User: The target is a DUF7674 domain-containing protein from Pseudomonadota.

Target sequence: METSCREFIDVLIQHSSRMRAVYHETVDYWSPDAPPATTLFAELGDKIAEDSGAEKNGINSEVFRLIEAAMTSGNDKLVTAVATGLIEAIAARISEDEQMRQRILPRLGEQSRKHLDAWLAG

Starting nanobody, numbered sequentially along the chain: EVQLVESGGGLVQPGGSLRLSCAASGGLSGTKYIGWFRQAPGKEREFVAAIRLAYGNTAYADSVKGRFTISADNSKNTAYLQMNSLKPEDTAVYYCAKYDESGTKDWGQGTLVTVSS

Computed backbone of the complex, before any changes:
Amino acid sequence: METSCREFIDVLIQHSSRMRAVYHETVDYWSPDAPPATTLFAELGDKIAEDSGAEKNGINSEVFRLIEAAMTSGNDKLVTAVATGLIEAIAARISEDEQMRQRILPRLGEQSRKHLDAWLAG
Amino acid sequence: EVQLVESGGGLVQPGGSLRLSCAASGGLSGTKYIGWFRQAPGKEREFVAAIRLAYGNTAYADSVKGRFTISADNSKNTAYLQMNSLKPEDTAVYYCAKYDESGTKDWGQGTLVTVSS
Repeated sequence: METSCREFIDVLIQHSSRMRAVYHETVDYWSPDAPPATTLFAELGDKIAEDSGAEKNGINSEVFRLIEAAMTSGNDKLVTAVATGLIEAIAARISEDEQMRQRILPRLGEQSRKHLDAWLAG
Repeated sequence: EVQLVESGGGLVQPGGSLRLSCAASGGLSGTKYIGWFRQAPGKEREFVAAIRLAYGNTAYADSVKGRFTISADNSKNTAYLQMNSLKPEDTAVYYCAKYDESGTKDWGQGTLVTVSS
């Protein structure tokens, strides 16, 4: 996995036990092979959508801040992994669930929202 | 039980195209991912592409991005790898793998792709 993506994952899982659980689950699932980076980011995005869409259990706001920081980082490989893996996984989930969409959209930063809206428009 | 059969390999010139198929005889029920891997003689198996069946999210190795496209047809229990702009370094035995929800992996026997002038 590219170094900037690895560093992002490391910070993310330090700030969220839910993200840490998904990370380890995905690594175990793909073992002995490494999970593809885009696949790992998609699993993280899927969990973010699932938990943030549910009223009972929200994802920590720091997770959303870290995602937007990655999207504004200027690091093309990191931006691509977050956008095409993580954000598009969120977009796929909210395209099927209006209530989830309304809960998640306000939590996304500007660059994240821009990518998600562009993907949803087609 | 679940058997994966790859097909579509062969000899092709550089710049050419091939489409590989991976048919799952036991069906794709309970499958989370289908992946393609490849192994050249004397080298370690390397990841090529994967698709998450629930939402169609795809992943590709950097070496094949823009040239290869993975897809799946759940009604036919088949995944595909469209390989365009083939290069000699793409020469390998290509394997598909099926990953179920519990993490159990099933592999096909492989199909040989040779890219040579």

Reply: All structures and effects here come from computational prediction, and none is confirmed by experiment.

User: What does Y33Q do in the binder's CDR1?

Reply: It is predicted to destabilize the complex, so the starting design stays. The binder's Y33 rests against the target's Y29, W30 and T39 and hydrogen-bonds to its E43. With glutamine, no reliable binding arrangement emerges. Glutamine can form hydrogen bonds, but probably cannot replace a broad ring among these aromatic neighbours.

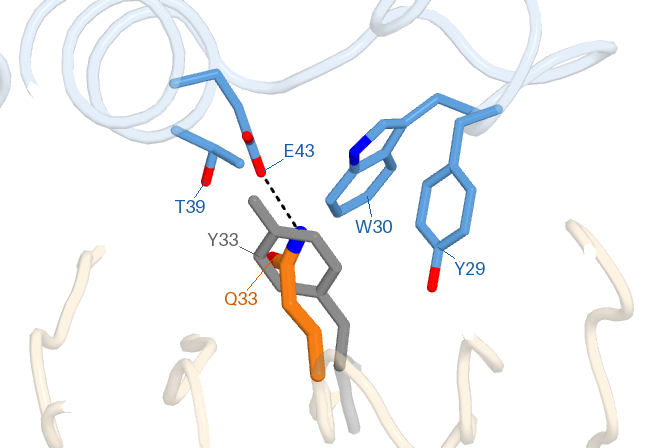
Y33Q beside target residues Y29, W30, T39 and E43, with the old side chain gray, the new one orange and the target blue. Here and below, any dashes link polar atoms that lie close in one sampled model; the text follows the consensus of the predictions, so the two can differ.

User: What about Y99E, in CDR3?

Reply: Predicted affinity decreases, and the change is dropped. The binder's Y99 lies against the target's Y29 and W30, and its backbone hydrogen-bonds to Y29. The glutamate variant's placement is uncertain, plausibly because a charged carboxylate makes a poor partner for those rings.

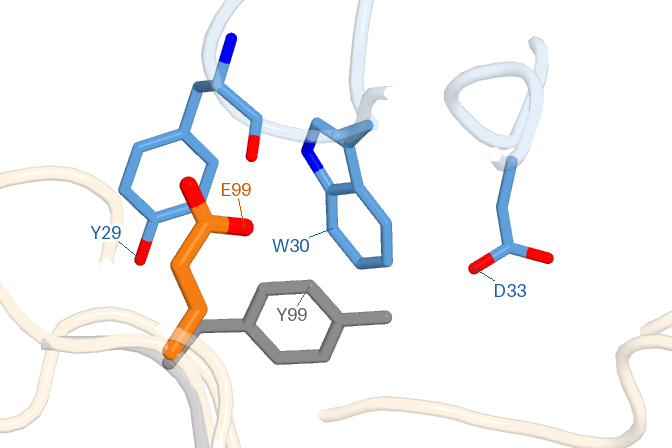
Y99E laid onto the earlier design's pose, near target residues Y29, W30 and D33.

User: And N57Y, in CDR2?

Reply: This is expected to help, and it becomes the best design so far. The asparagine only grazes the target's E88 and A89. Tyrosine reaches the target's A42, D46 and A89, hydrogen-bonding to D46 and the backbone of A89. The binder's R52 also settles against the target's E43. Small alanines likely leave room for a ring, while the hydroxyl finds polar partners.

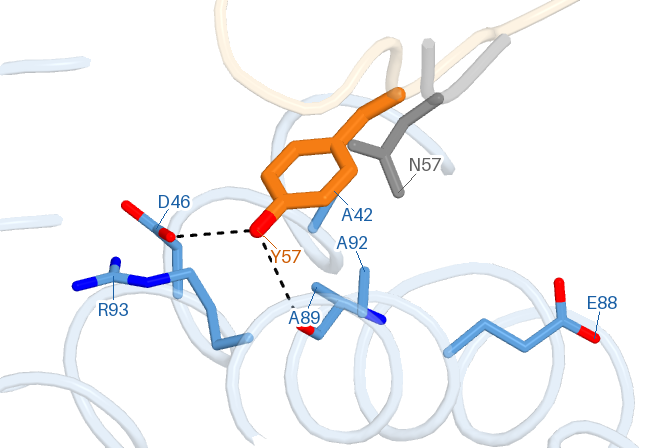
N57Y with target residues A42, D46, E88, A89, A92 and R93.

User: What happens with Y99F and E101K together in CDR3?

Reply: The pair is predicted to stabilize the complex, and both changes carry forward alongside Y57. The binder's F99 keeps the tyrosine's contacts with the target's Y29 and W30, including the backbone hydrogen bond. Binder position 101 only brushes that Y29 before and after. The contacts do not explain the gain, and neither change can be credited alone.

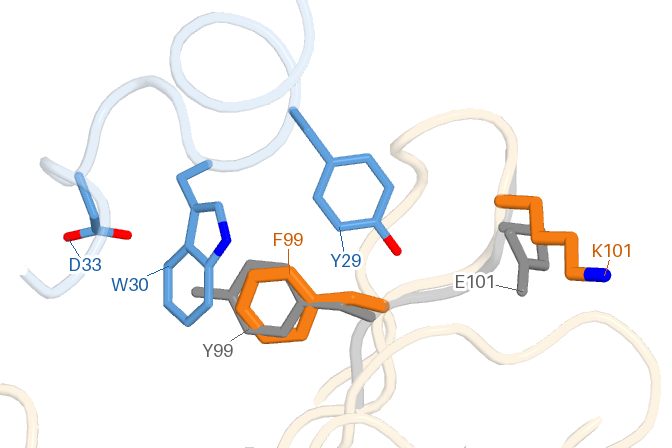
Y99F and E101K near target residues Y29, W30 and D33.

User: How does Y57D compare with the best design so far?

Reply: It is expected to hurt and is set aside. The binder's Y57 now covers the target's A42, D46, A89 and A92, whereas aspartate just skims A42 and loses the hydrogen bonds. It is probably too short, and its charge may be unwelcome near the target's D46. The binder's framework F37 gains contact with the target's D33 without making up the loss.

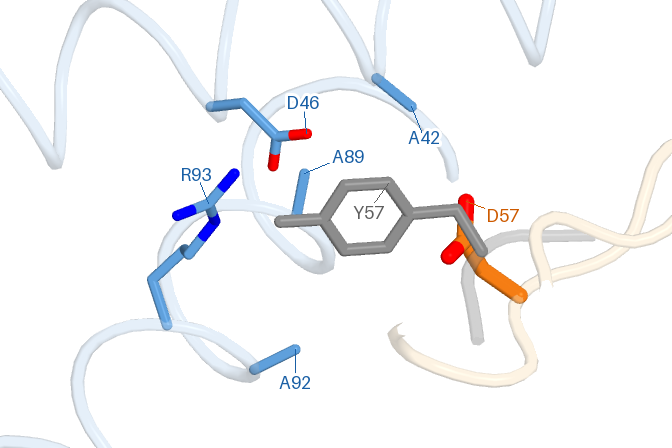
Y57D with target residues A42, D46, A89, A92 and R93.

User: What does K105F do in CDR3?

Reply: Predicted affinity decreases sharply, so lysine stays. The binder's K105 leans on the target's W30 and hydrogen-bonds to the backbone of W30 and S31, where a helix gives way to a loop. Phenylalanine cannot donate such bonds to backbone carbonyls, which may be why the variant has no dependable docking position.

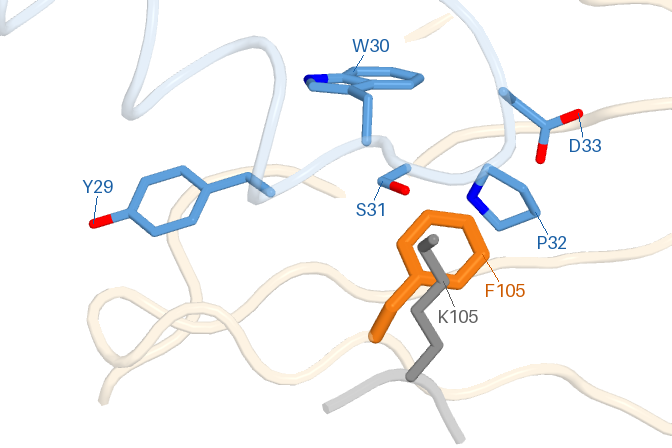
K105F beside target residues Y29, W30, S31, P32 and D33.

User: And Y33F combined with K105L?

Reply: Together they are predicted to destabilize the complex greatly, and neither is kept. The binder loses the hydroxyl that bonds to the target's E43 and the amine that bonds to the backbone of its W30 and S31. Hydrophobic bulk remains, yet the binding geometry becomes uncertain. Either loss could be responsible.

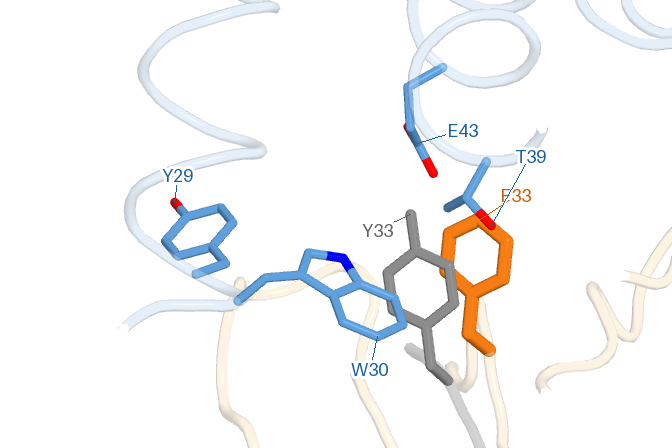
Y33F with target residues Y29, W30, T39 and E43.

User: What about Y55E, in CDR2?

Reply: This is expected to hurt badly and is discarded. The binder's Y55 lies along the target's R93 and hydrogen-bonds to it. Glutamate could in principle pair with arginine, but the variant cannot be placed with confidence. The ring's flat surface may matter more than an opposite charge, particularly with the target's acidic D46 nearby.

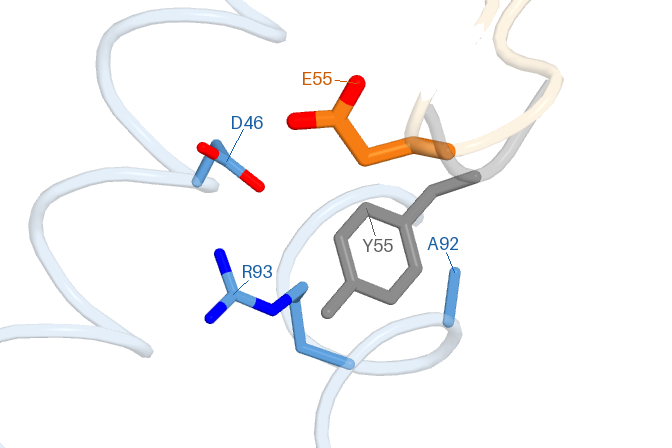
Y55E laid onto the earlier design's pose, with target residues D46, A92 and R93.

User: How does Y57A fare?

Reply: Predicted affinity decreases, so tyrosine remains. Alanine makes no lasting contact where the binder's Y57 spans the target's A42, D46, A89 and A92, although the binder's F37 again meets the target's D33. Since alanine is uncharged, this suggests that losing the tyrosine's reach and hydrogen bonds is costly even without repulsion.

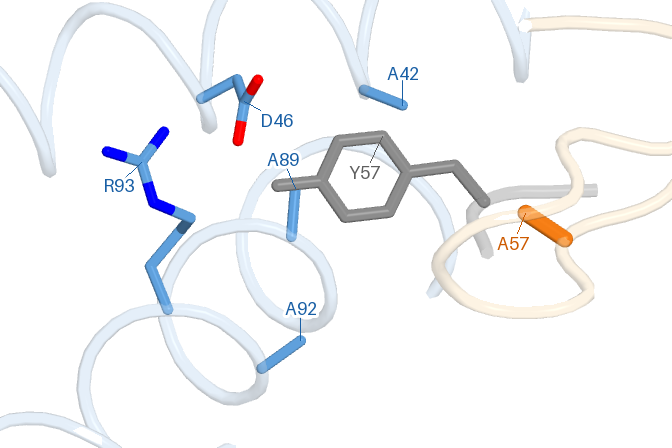
Y57A with target residues A42, D46, A89, A92 and R93.

User: What if Y33G comes with F99Y?

Reply: The pair is predicted to destabilize the complex severely and is not adopted. No trustworthy arrangement emerges. Glycine strips away the binder side chain that meets the target's Y29, W30, T39 and E43. It is the likelier cause, since tyrosine at binder position 99 sits against the target's Y29 and W30 in the starting design, but the effects are not separated.

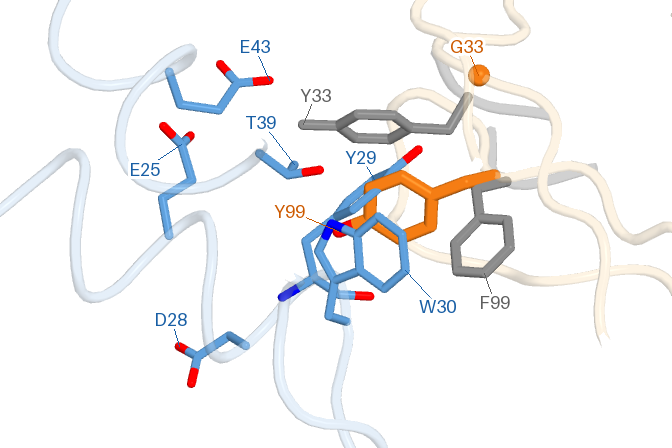
F99Y and Y33G laid onto the earlier design's pose, near target residues Y29, W30, T39 and E43.

User: And Y57N with K101F?

Reply: These are expected to hurt, leaving the best design so far unchanged. The binder's N57 contacts the target's A42 but lacks the tyrosine's hydrogen bonds to D46 and A89, while the binder's R52 nestles against that D46. The binder's F101, like the lysine, hardly meets the target's Y29. The contacts point to position 57, though K101F may contribute.

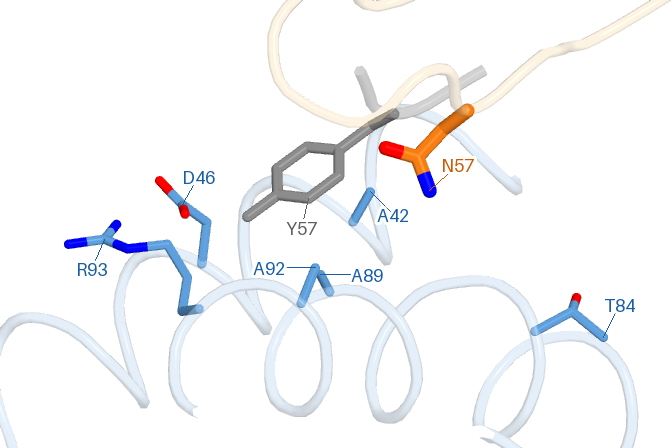
Y57N with target residues A42, D46, T84, A89, A92 and R93.

User: What does R52Y do in CDR2?

Reply: Predicted affinity decreases steeply, and arginine is retained. The binder's R52 forms salt bridges with the target's E43 and D46, which lie about a helical turn apart. Tyrosine makes only glancing contact with them. This acidic patch appears to need a long, positively charged side chain.

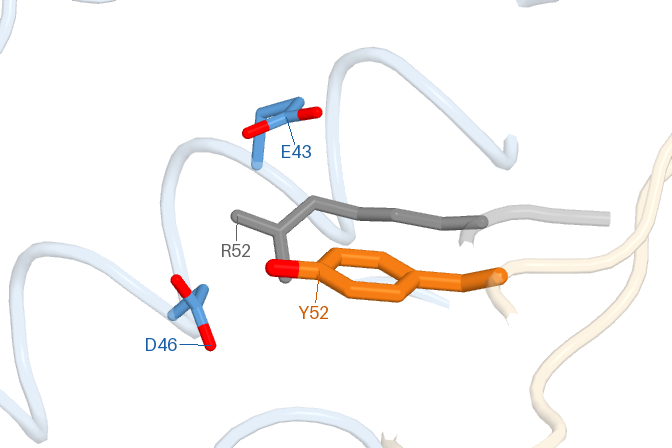
R52Y facing target residues E43 and D46.

User: How about Y57H?

Reply: It is predicted to destabilize the complex and is not carried forward. Histidine sits against the target's T38 and A42, giving up the tyrosine's contacts with D46, A89 and A92. The binder's R52 again rests on the target's D46. A smaller ring seems unable to span the two target helices and make the same hydrogen bonds.

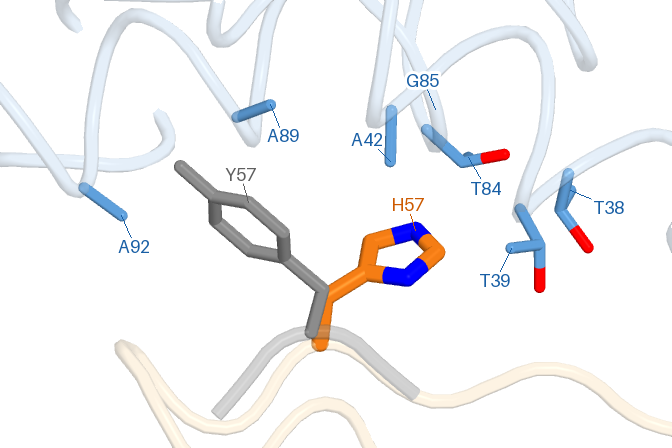
Y57H among target residues T38, T39, A42, A89 and A92.

User: What happens with F99V and K105I?

Reply: The combination is expected to hurt a great deal, so both are dropped. Valine removes the binder's ring against the target's Y29 and W30, and isoleucine removes the amine that bonds to the backbone of the target's W30 and S31. The binder's position becomes unresolved. These branched side chains may offer too little reach, but their shares of the loss are unknown.

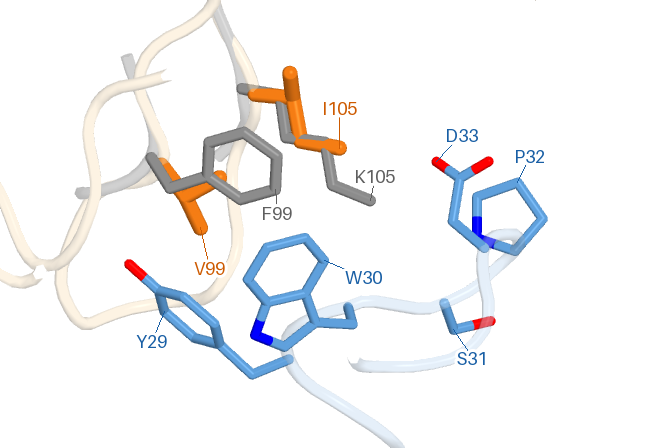
K105I and F99V laid onto the earlier design's pose, near target residues Y29, W30, S31, P32 and D33.

User: And L53I in CDR2 together with F99H?

Reply: Predicted affinity decreases markedly, and neither change stays. The binder's L53 has no consistent target contact, while its F99 lies against the target's Y29 and W30. The variant yields no convincing bound structure. Histidine may be too small and polar for that spot, although isoleucine could also disturb the shape of CDR2.

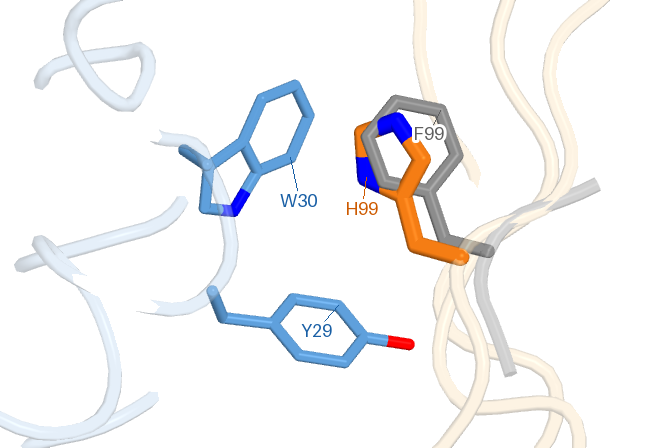
F99H beside target residues Y29 and W30.

User: What does D100T do in CDR3?

Reply: It is predicted to stabilize the complex substantially and becomes the best design so far. The binder's D100 makes a backbone hydrogen bond to the target's Y29, whereas threonine only grazes that residue. The binder's K105 also loses its bond to the backbone of the target's S31. These contacts do not account for the gain. Removing a negative charge near an acidic surface, or altering the loop's shape, might contribute.

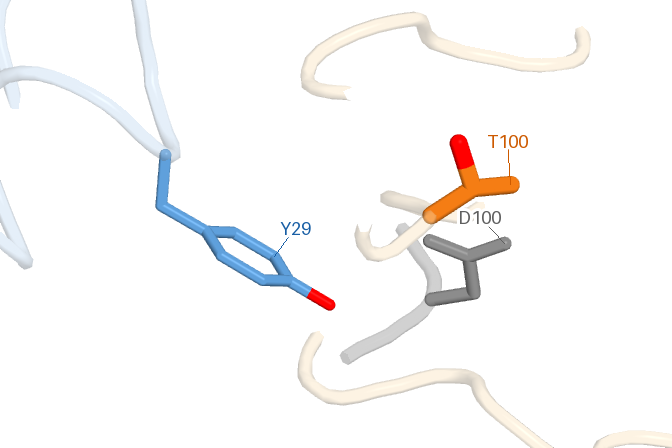
D100T next to target residue Y29.

User: Which design is best overall, and what does this target want from a binder?

Reply: The best carries N57Y, Y99F, D100T and E101K. Its predicted affinity is far above that of the starting design, and its interface is modelled with confidence.

Final sequence: EVQLVESGGGLVQPGGSLRLSCAASGGLSGTKYIGWFRQAPGKEREFVAAIRLAYGYTAYADSVKGRFTISADNSKNTAYLQMNSLKPEDTAVYYCAKFTKSGTKDWGQGTLVTVSS

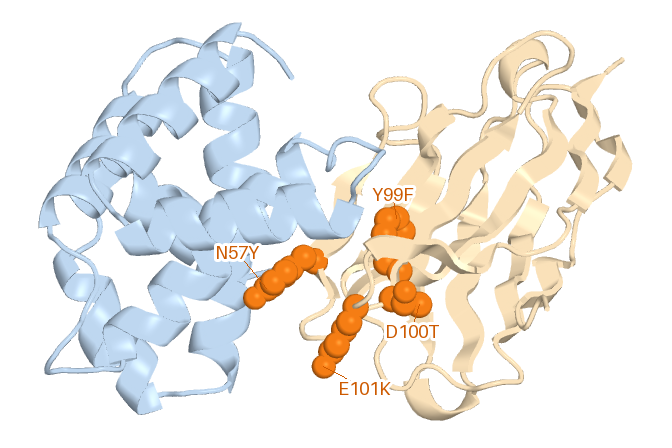
The whole final complex, with the target pale blue, the binder pale orange and the side chains that differ from the start as orange spheres.

The predictions favor aromatic cover for the target's Y29 and W30, supplied by the binder's Y33 and by phenylalanine or tyrosine at 99. They favor positive charges facing the target's acids: the binder's R52 pairs with E43 and D46, and its K105 pairs with D33 in the final design while bonding to the backbone of W30. The binder's K32 also pairs with the target's E43, though it is never varied.

In CDR2, they favor tyrosine at 55, against the target's R93, and at 57, where it covers the target's A42 and A89 and hydrogen-bonds to D46. Threonine is preferred to aspartate at binder position 100, for unclear reasons, and lysine at 101 is supported only together with F99.

The changes to avoid, according to these predictions, are shrinking the binder's rings at 33 or 57, putting acidic residues at 55, 57 or 99, and trading the charged ends of R52 or K105 for uncharged bulk.